Side-chain changes in a nanobody directed at Arabidopsis MLP-like protein 423

The target is MLP-like protein 423 from Arabidopsis thaliana: MGLSGVLHVEVEVKSPAEKFWVALGDGINLFPKAFPNDYKTIQVLAGDGNAPGSIRLITYGEGSPLVKISAERIEAVDLENKSMSYSIIGGEMLEYYKTFKGTITVIPKDGGSLLKWSGEFEKTAHEIDDPHVIKDFAVKNFKEIDEYLLKQTSA

The starting nanobody is: QLQLVESGGGLVQAGGSMRLSCAASGTGIIFLMGWHRQAPGKQRELVAKIQGTDIYYDDSVKGRFTISRDNTKNTVYLQMNSLKVEDTAVYYCAAESLGRRTTYYWGQGTQVTVSS

The predicted pose of the binder on its target:
């Protein structure tokens, strides 16, 4: 195994799964508008930005622990199961990880949703830490999205 | 490794139009493409650049030049209208590619000469 690994996290949120999934699908527009401290811009470099094969250029905001700029490719989208995966294919994180693939799944639950996130990675060297910073940023994003969606409702 | 291949330069009369093309080939995630120019005895200067939907023009060309990009071909174009003698320069295609770090690439340059 050596340099390869996977991180998992689950986050319970209050928003219904359908609303949360729609928000993720509109992330190109929503995230820089609603969360500018985390996302300065998200721009489409290839494809429509959402379908598999699309490439997004992400410029992070000053509040983000992630460094400046990254490119991400959408690897898969499963609309029926509300799951999508993406790979980091450019940016400074690749100095630490030869590969990184994130997967998000939105599962309906009583009173809200369960967000499952996993990050599969291969390190560039054995002394590199596991990518907890990427995991923690994802958790932060999920909580911010949930808070945003709850403020949009009258209930 | 990226290679930039320019085409479309030449001689044109003032008031005329010309279209430059630059195709990128090779490996890499190109996130920004643009055009620079260098007139005799002057420093190379940015003319226009495009990054996703963001476009920049130098004030001297705004309204006369239009940059566009074909994402399916990794090709950038510069449509130059209402050309002036002052636009005479070698025009260089440039690209920024994102690997682990940003790497800059330049074309060989193409001469644009605007005669009165």
């Amino acid at each position: 195994m050596g340099l390869s690994g996977v991180l998992h996290v689950e986050v319970e949120v209050k928003s219904p799964a359908e609303k949360f999934w729609v928000a993720l699908g509109d992330g190109i527009n929503l995230f820089p508008k609603a969360f500018p401290n985390d996302y300065k811009t998200i721009q489409v470099l290839a494809g429509d930005g959402n379908a598999p094969g699309s490439i997004r250029l992400i410029t992070y905001g000053e509040g983000s622990p992630l460094v400046k700029i990254s490119a991400e490719r959408i690897e898969a989208v499963d609309l029926e199961n509300k799951s999508m995966s993406y790979s980091i294919i450019g940016g400074e994180m690749l100095e630490y990880y030869k590969t990184f693939k994130g997967t998000i799944t939105v599962i309906p639950k009583d009173g809200g949703s369960l967000l499952k996130w996993s990050g599969e990675f291969e390190k560039t060297a054995h002394e590199i830490d596991d990518p907890h910073v990427i995991k923690d940023f994802a958790v932060k994003n999920f909580k911010e999205i949930d808070e945003y969606l709850l403020k949009q409702t009258s209930a | 490794q990226l290679q930039l291949v320019e085409s479309g330069g030449g001689l044109v009369q003032a008031g005329g139009s010309m279209r430059l093309s630059c195709a990128a080939s090779g490996t890499g995630i190109i996130f920004l493409m643009g055009w620079h120019r260098q007139a005799p005895g002057k420093q190379r200067e940015l003319v226009a650049k495009i990054q996703g939907t963001d476009i920049y023009y130098d004030d001297s060309v705004k309204g006369r030049f239009t940059i566009s990009r074909d994402n399916t071909k990794n090709t950038v174009y510069l449509q130059m209208n209402s050309l002036k003698v002052e636009d005479t320069a070698v025009y260089y295609c440039a690209a920024e590619s994102l690997g682990r770090r940003t790497t800059y690439y330049w074309g060989q340059g193409t001469q644009v000469t605007v005669s009165s």

The site on the target comprises strand residues Gln43, Val44, Leu45, Ile55, Leu57, Ile69, Ser70, Ala71, Ile89 and Gly90, loop residue Gly91, and helix residues Glu92, Leu94 and Glu95. Numbering is sequential along each chain and follows no antibody scheme. All structures and outcomes here come from computation rather than measurement. Each mutant is compared with the reference, the best design up to that point, beginning with the starting nanobody, which has no reliably modelled pose.

1. It would seem that changing Thr102 to Val in CDR3 leaves predicted affinity slightly higher. The nanobody now has a credible pose, in which Val102 grazes target Ile69. A methyl in place of a hydroxyl may suit this nonpolar neighbour, although so light a contact explains little. The mutant becomes the reference.

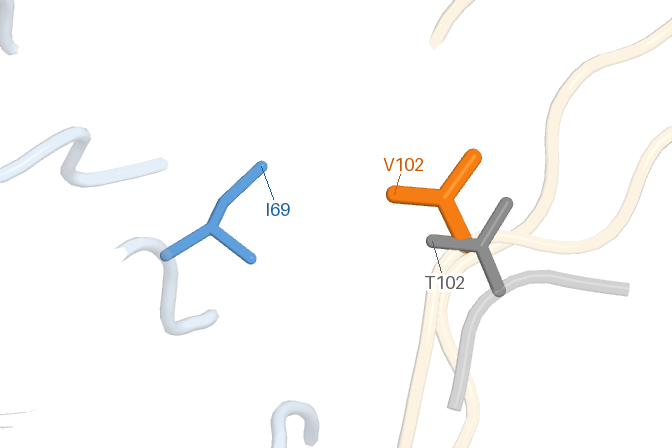
Thr102 to Val near target Ile69, with the old side chain in gray, the new one in orange and the target residue in blue. The close-ups each come from a single predicted structure, whose polar contacts are dashed; the text goes by what most predictions agree on, which may be fewer bonds.

2. According to the prediction, changing Arg100 to Pro in CDR3 makes the nanobody no better or worse at holding the target. Both residues form a backbone hydrogen bond with target Glu92 and rest against target Leu94 and Glu95, suggesting that the positive charge is dispensable. Contacts shift elsewhere without net benefit, and the change is not kept.

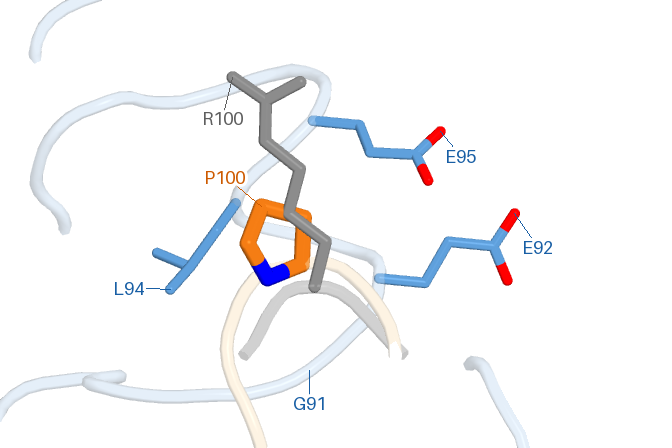
Arg100 to Pro, with target Gly91, Glu92, Leu94 and Glu95.

3. A mutant combining Ile29 to Val, Asp54 to Leu and Arg100 to Asn is built from the reference, and is predicted to bind about as strongly. In the reference, Ile29 of CDR1 lies against target Ile89, Asp54 of CDR2 hydrogen-bonds to target Gln43, and Arg100 meets the target helix. The mutant cannot be placed reliably, so contacts do not explain the tie. The reference stands.

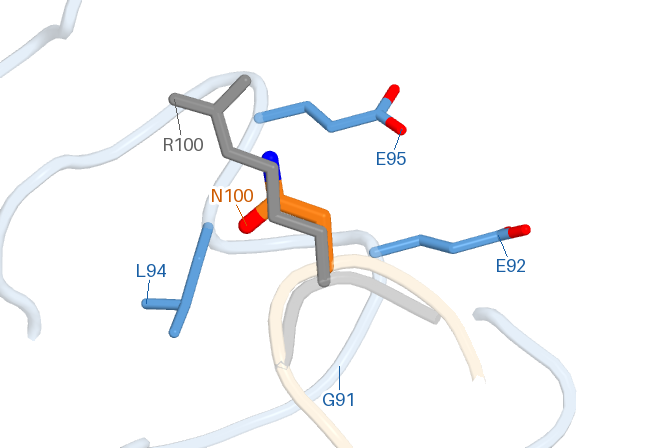
Arg100 to Asn, with target Gly91, Glu92, Leu94 and Glu95.

4. Changing Gln51 to Lys in CDR2 appears to lower predicted affinity. Gln51 sits against target Gln43 and hydrogen-bonds to it, whereas the mutant's pose is uncertain. An amide can both donate and accept hydrogen bonds, so a charged group that only donates may be a poor substitute. Gln51 stays.

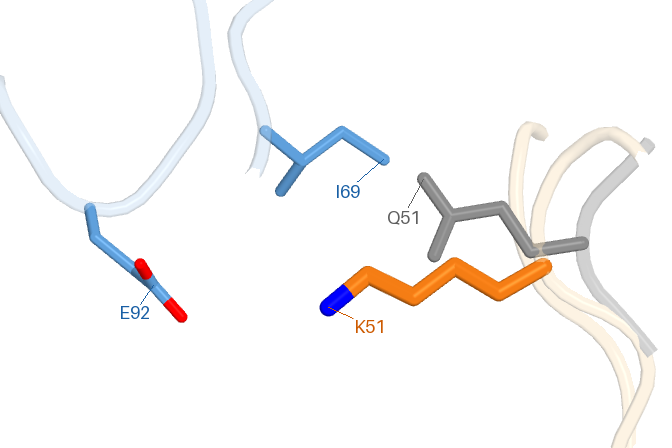
Gln51 to Lys, with the old binder laid onto the new pose and target Ile69 and Glu92 drawn.

5. According to the prediction, changing Gly52 to Leu in CDR2 weakens the hold on the target. Gly52 only brushes target Val44, and no dependable pose emerges with leucine. A bulky, branched side chain may not fit so close to the strand, and it is not carried forward.

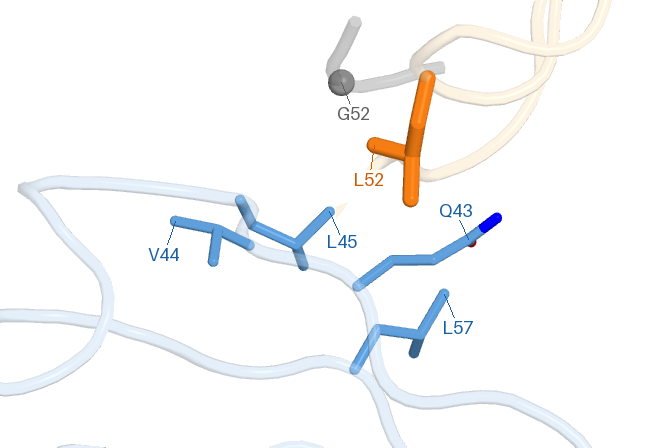
Gly52 to Leu, with target Gln43, Val44, Leu45 and Leu57.

6. The mutant carrying Ile29 to Val, Gln51 to Phe and Thr103 to Leu is computed to be neither a stronger nor a weaker binder than the reference. Beforehand, Ile29 contacts target Ile89, Gln51 bonds to target Gln43, and Thr103 has no consistent partner. The phenylalanine side chain cannot make that bond, but without a trustworthy pose any compensation remains unexplained. None of the changes is kept.

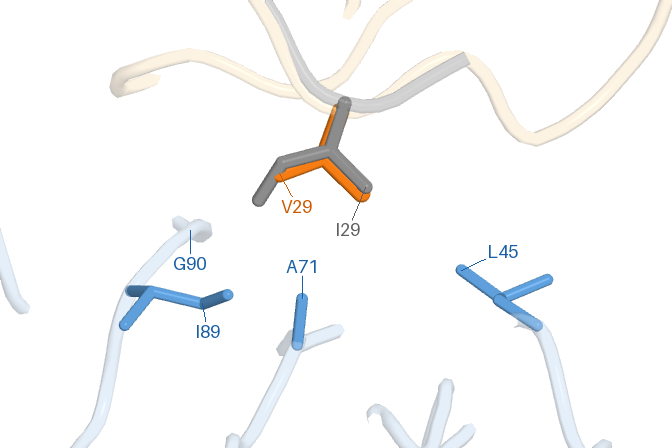
Ile29 to Val, with target Leu45, Ala71, Ile89 and Gly90.

7. It would seem that changing Gly99 to Gln in CDR3 leaves predicted affinity about where it was. The hydrogen bond to target Gly91 persists, plausibly because it joins two backbones. Elsewhere, nanobody Asp54 loses its bond to target Gln43 and nanobody Leu98 its contact with target Ala71, at no evident net cost. The reference keeps glycine.

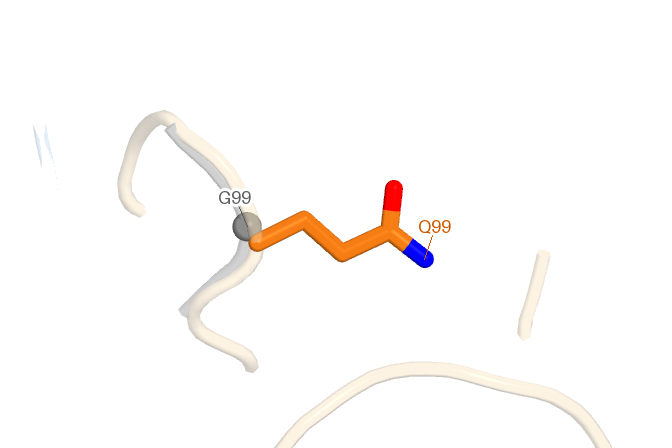
Gly99 to Gln, with no target residue close enough to be drawn.

8. The prediction has the change of Leu98 to Val in CDR3 making the nanobody worse at holding the target. Leu98 nestles among target Ile69, Ser70, Ala71, Gly90 and Gly91, while the valine mutant lacks a well-defined pose. Valine is also hydrophobic, but is shorter and branches nearer the backbone, so it probably covers this patch less well. Leu98 is retained.

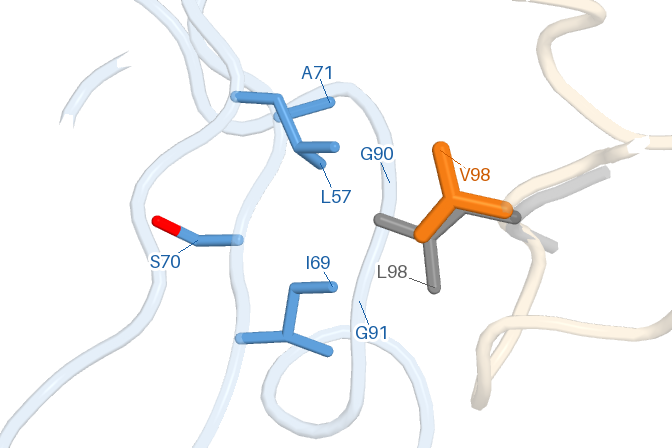
Leu98 to Val, with target Leu57, Ile69, Ser70, Ala71, Gly90 and Gly91.

9. The Arg100 to Glu mutant, built from the reference, is predicted to be the weaker binder. Arg100 bonds through its backbone to target Glu92 and leans on target Leu94 and Glu95; with glutamate, the placement is unresolved. Repulsion from the two target glutamates is a reasonable inference, consistent with neutral proline being tolerated, as is asparagine in combination. The change is discarded.

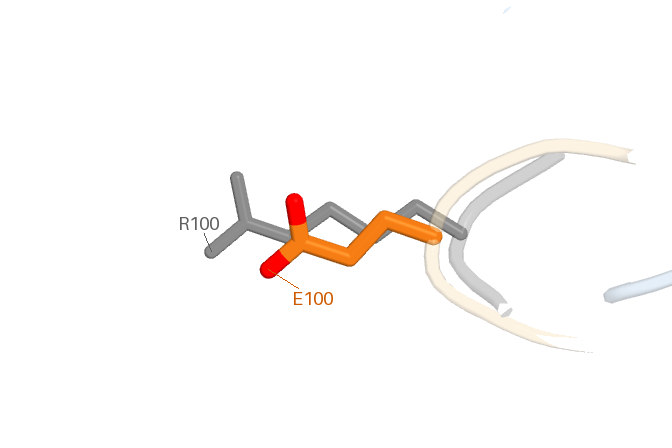
Arg100 to Glu, with the old binder laid onto the new pose and no target residue near enough to draw.

10. Changing Ser97 to Thr in CDR3 would seem to leave computed affinity lower. Ser97 makes no persistent target contact and the mutant has no reliable pose, so contacts offer no explanation. The added methyl might disturb the loop beside nanobody Leu98. Serine remains.

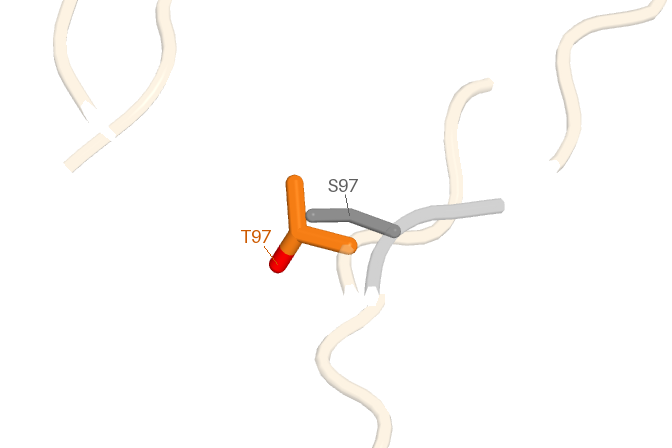
Ser97 to Thr, with no target residue near enough to draw.

11. According to the prediction, changing Tyr104 to Arg in CDR3 neither tightens nor loosens the hold on the target. Neither side chain engages the target consistently, which may explain why such different chemistry is tolerated. The backbone of nanobody Gln51 gains a hydrogen bond to target Gln43, but the reference is unchanged.

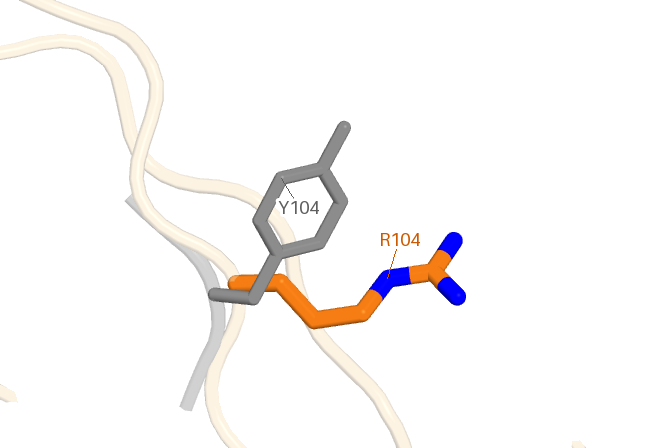
Tyr104 to Arg, with no target residue close enough to be shown.

12. Built from the reference with Ile29 to Val, Arg100 to Pro and Thr103 to Ser, this mutant is the stronger predicted binder. Val29 meets target Ala71 as well as Ile89, Pro100 preserves the contacts with the target helix, and position 103 still lacks a steady partner. Framework Asn71 gains a hydrogen bond to the backbone of target Leu45. The smaller valine and rigid proline may seat the loops better together, but this comparison cannot apportion credit. All three changes enter the reference.

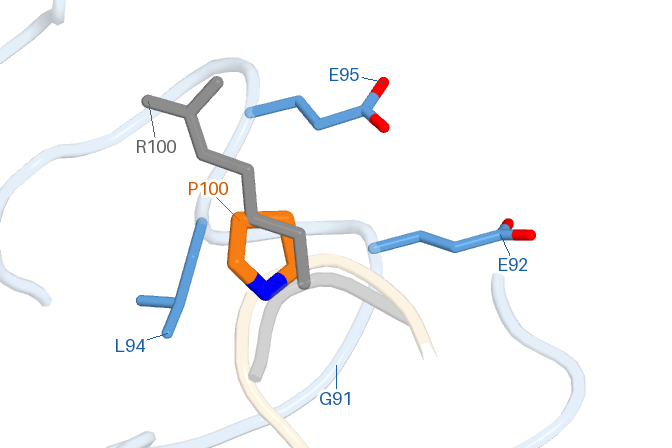
Arg100 to Pro, with target Gly91, Glu92, Leu94 and Glu95.

13. It would seem that reverting Val29 to Ile, Pro100 to Arg and Val102 to Thr lowers predicted affinity. Local contacts survive, and Arg100 even adds a hydrogen bond to the backbone of target Leu94. However, nanobody Gln51 and Asn71 lose their respective bonds to target Gln43 and Leu45, and nanobody Phe31 trades target Leu45 for Ile69. The cost may therefore arise along that strand, with no single change identifiable as the cause. The reference stands.

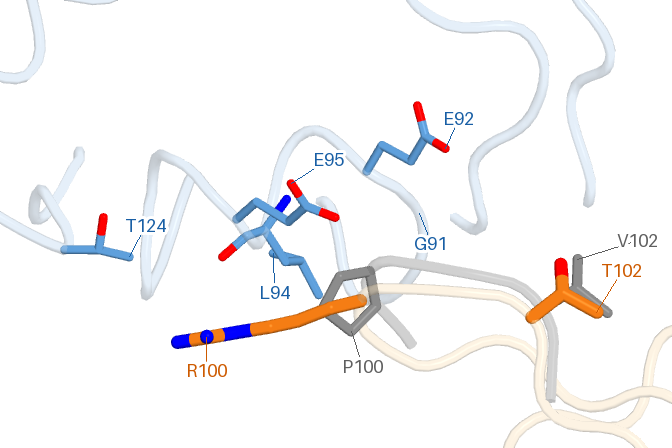
Pro100 to Arg and Val102 to Thr, with target Gly91, Glu92, Leu94, Glu95 and Thr124.

14. According to the prediction, changing Val29 to Ile alone makes the nanobody worse at holding the target. Both residues contact target Ala71 and Ile89, while nanobody Phe31 gains contact with target Ile69 and nanobody Arg101 a salt bridge to target Glu92. These contacts do not explain the decline. The comparison nevertheless isolates a preference for valine in this background, and Val29 is kept.

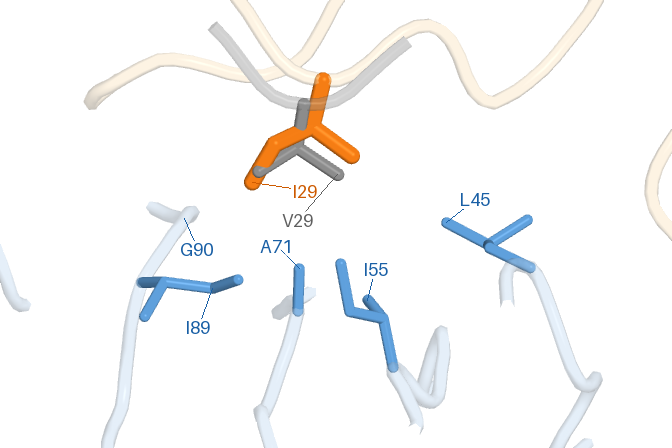
Val29 to Ile, with target Leu45, Ile55, Ala71, Ile89 and Gly90.

15. The Gly52 to Ala mutant, made from the reference, is expected to be the stronger binder. Where glycine skims target Val44 and Leu45, alanine settles against target Gln43. Given the earlier result with leucine, the space probably accommodates a methyl but not a large side chain. Ala52 joins the reference.

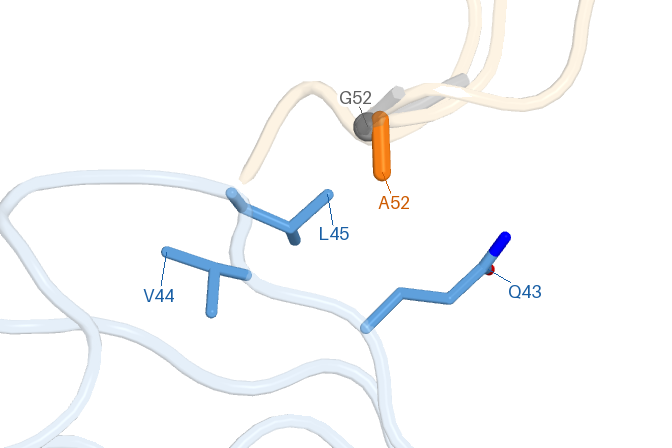
Gly52 to Ala, with target Gln43, Val44 and Leu45.

16. Together, Gln51 to Lys, Ala52 to Gly and Asp54 to Thr appear to leave predicted affinity lower. Lys51 still hydrogen-bonds to target Gln43 but loses contact with target Leu57. Gly52 gives up alanine's packing against target Gln43, and Thr54 only grazes that residue where aspartate bonded to it. Nanobody Pro100 also parts from target Leu94. A looser CDR2 fit is the likely collective effect, and the changes are rejected.

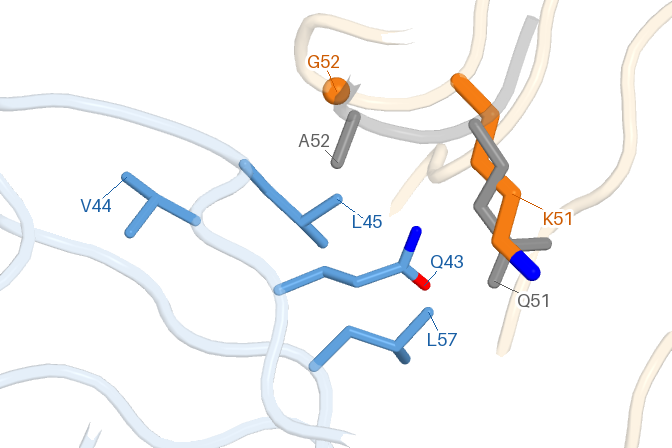
Gln51 to Lys and Ala52 to Gly, with target Gln43, Val44, Leu45 and Leu57.

The best design overall is mutant 15, which carries Ile29 to Val, Gly52 to Ala, Arg100 to Pro, Thr102 to Val and Thr103 to Ser. It is predicted to be far better than the start, although its modelled interface is only moderately confident.

Its sequence is: QLQLVESGGGLVQAGGSMRLSCAASGTGVIFLMGWHRQAPGKQRELVAKIQATDIYYDDSVKGRFTISRDNTKNTVYLQMNSLKVEDTAVYYCAAESLGPRVSYYWGQGTQVTVSS

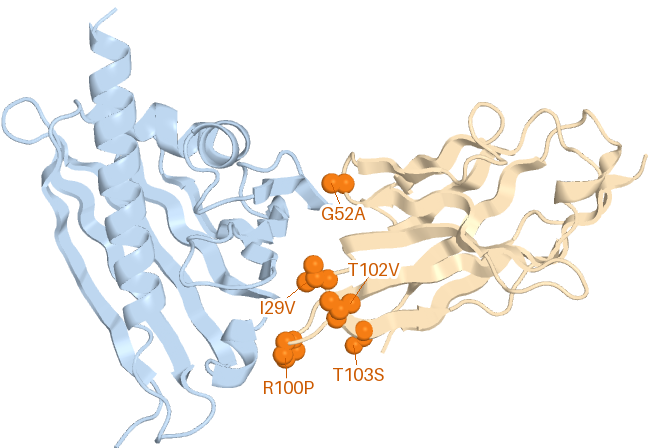
The whole final complex, with the target in pale blue, the binder in pale orange and the side chains that differ from the start as orange spheres.

Against this target, the predictions favor well-fitted hydrophobic side chains over the strands. In the nanobody, Val29 covers target Ala71 and Ile89, Phe31 covers target Leu45, Leu57 and Ile69, and Leu98 covers target Ile69, Ser70, Gly90 and Gly91. Around target Gln43, they favor hydrogen-bonding groups at nanobody positions 51 and 54 and a small alanine at 52, with framework Asn71 bonding to the backbone of target Leu45. Toward the helix, the favored CDR3 offers the Gly99 backbone to target Gly91, Pro100 to target Leu94 and Glu95, and Arg101 for a salt bridge with target Glu95. Nanobody Phe31, Asn71 and Arg101 are never varied, so their roles rest on modelled contacts alone. In the binder, the predictions disfavor glutamate at 100, lysine at 51, a residue as bulky as leucine at 52, shortening leucine to valine at 98, threonine at 97 and, in the later background, isoleucine at 29.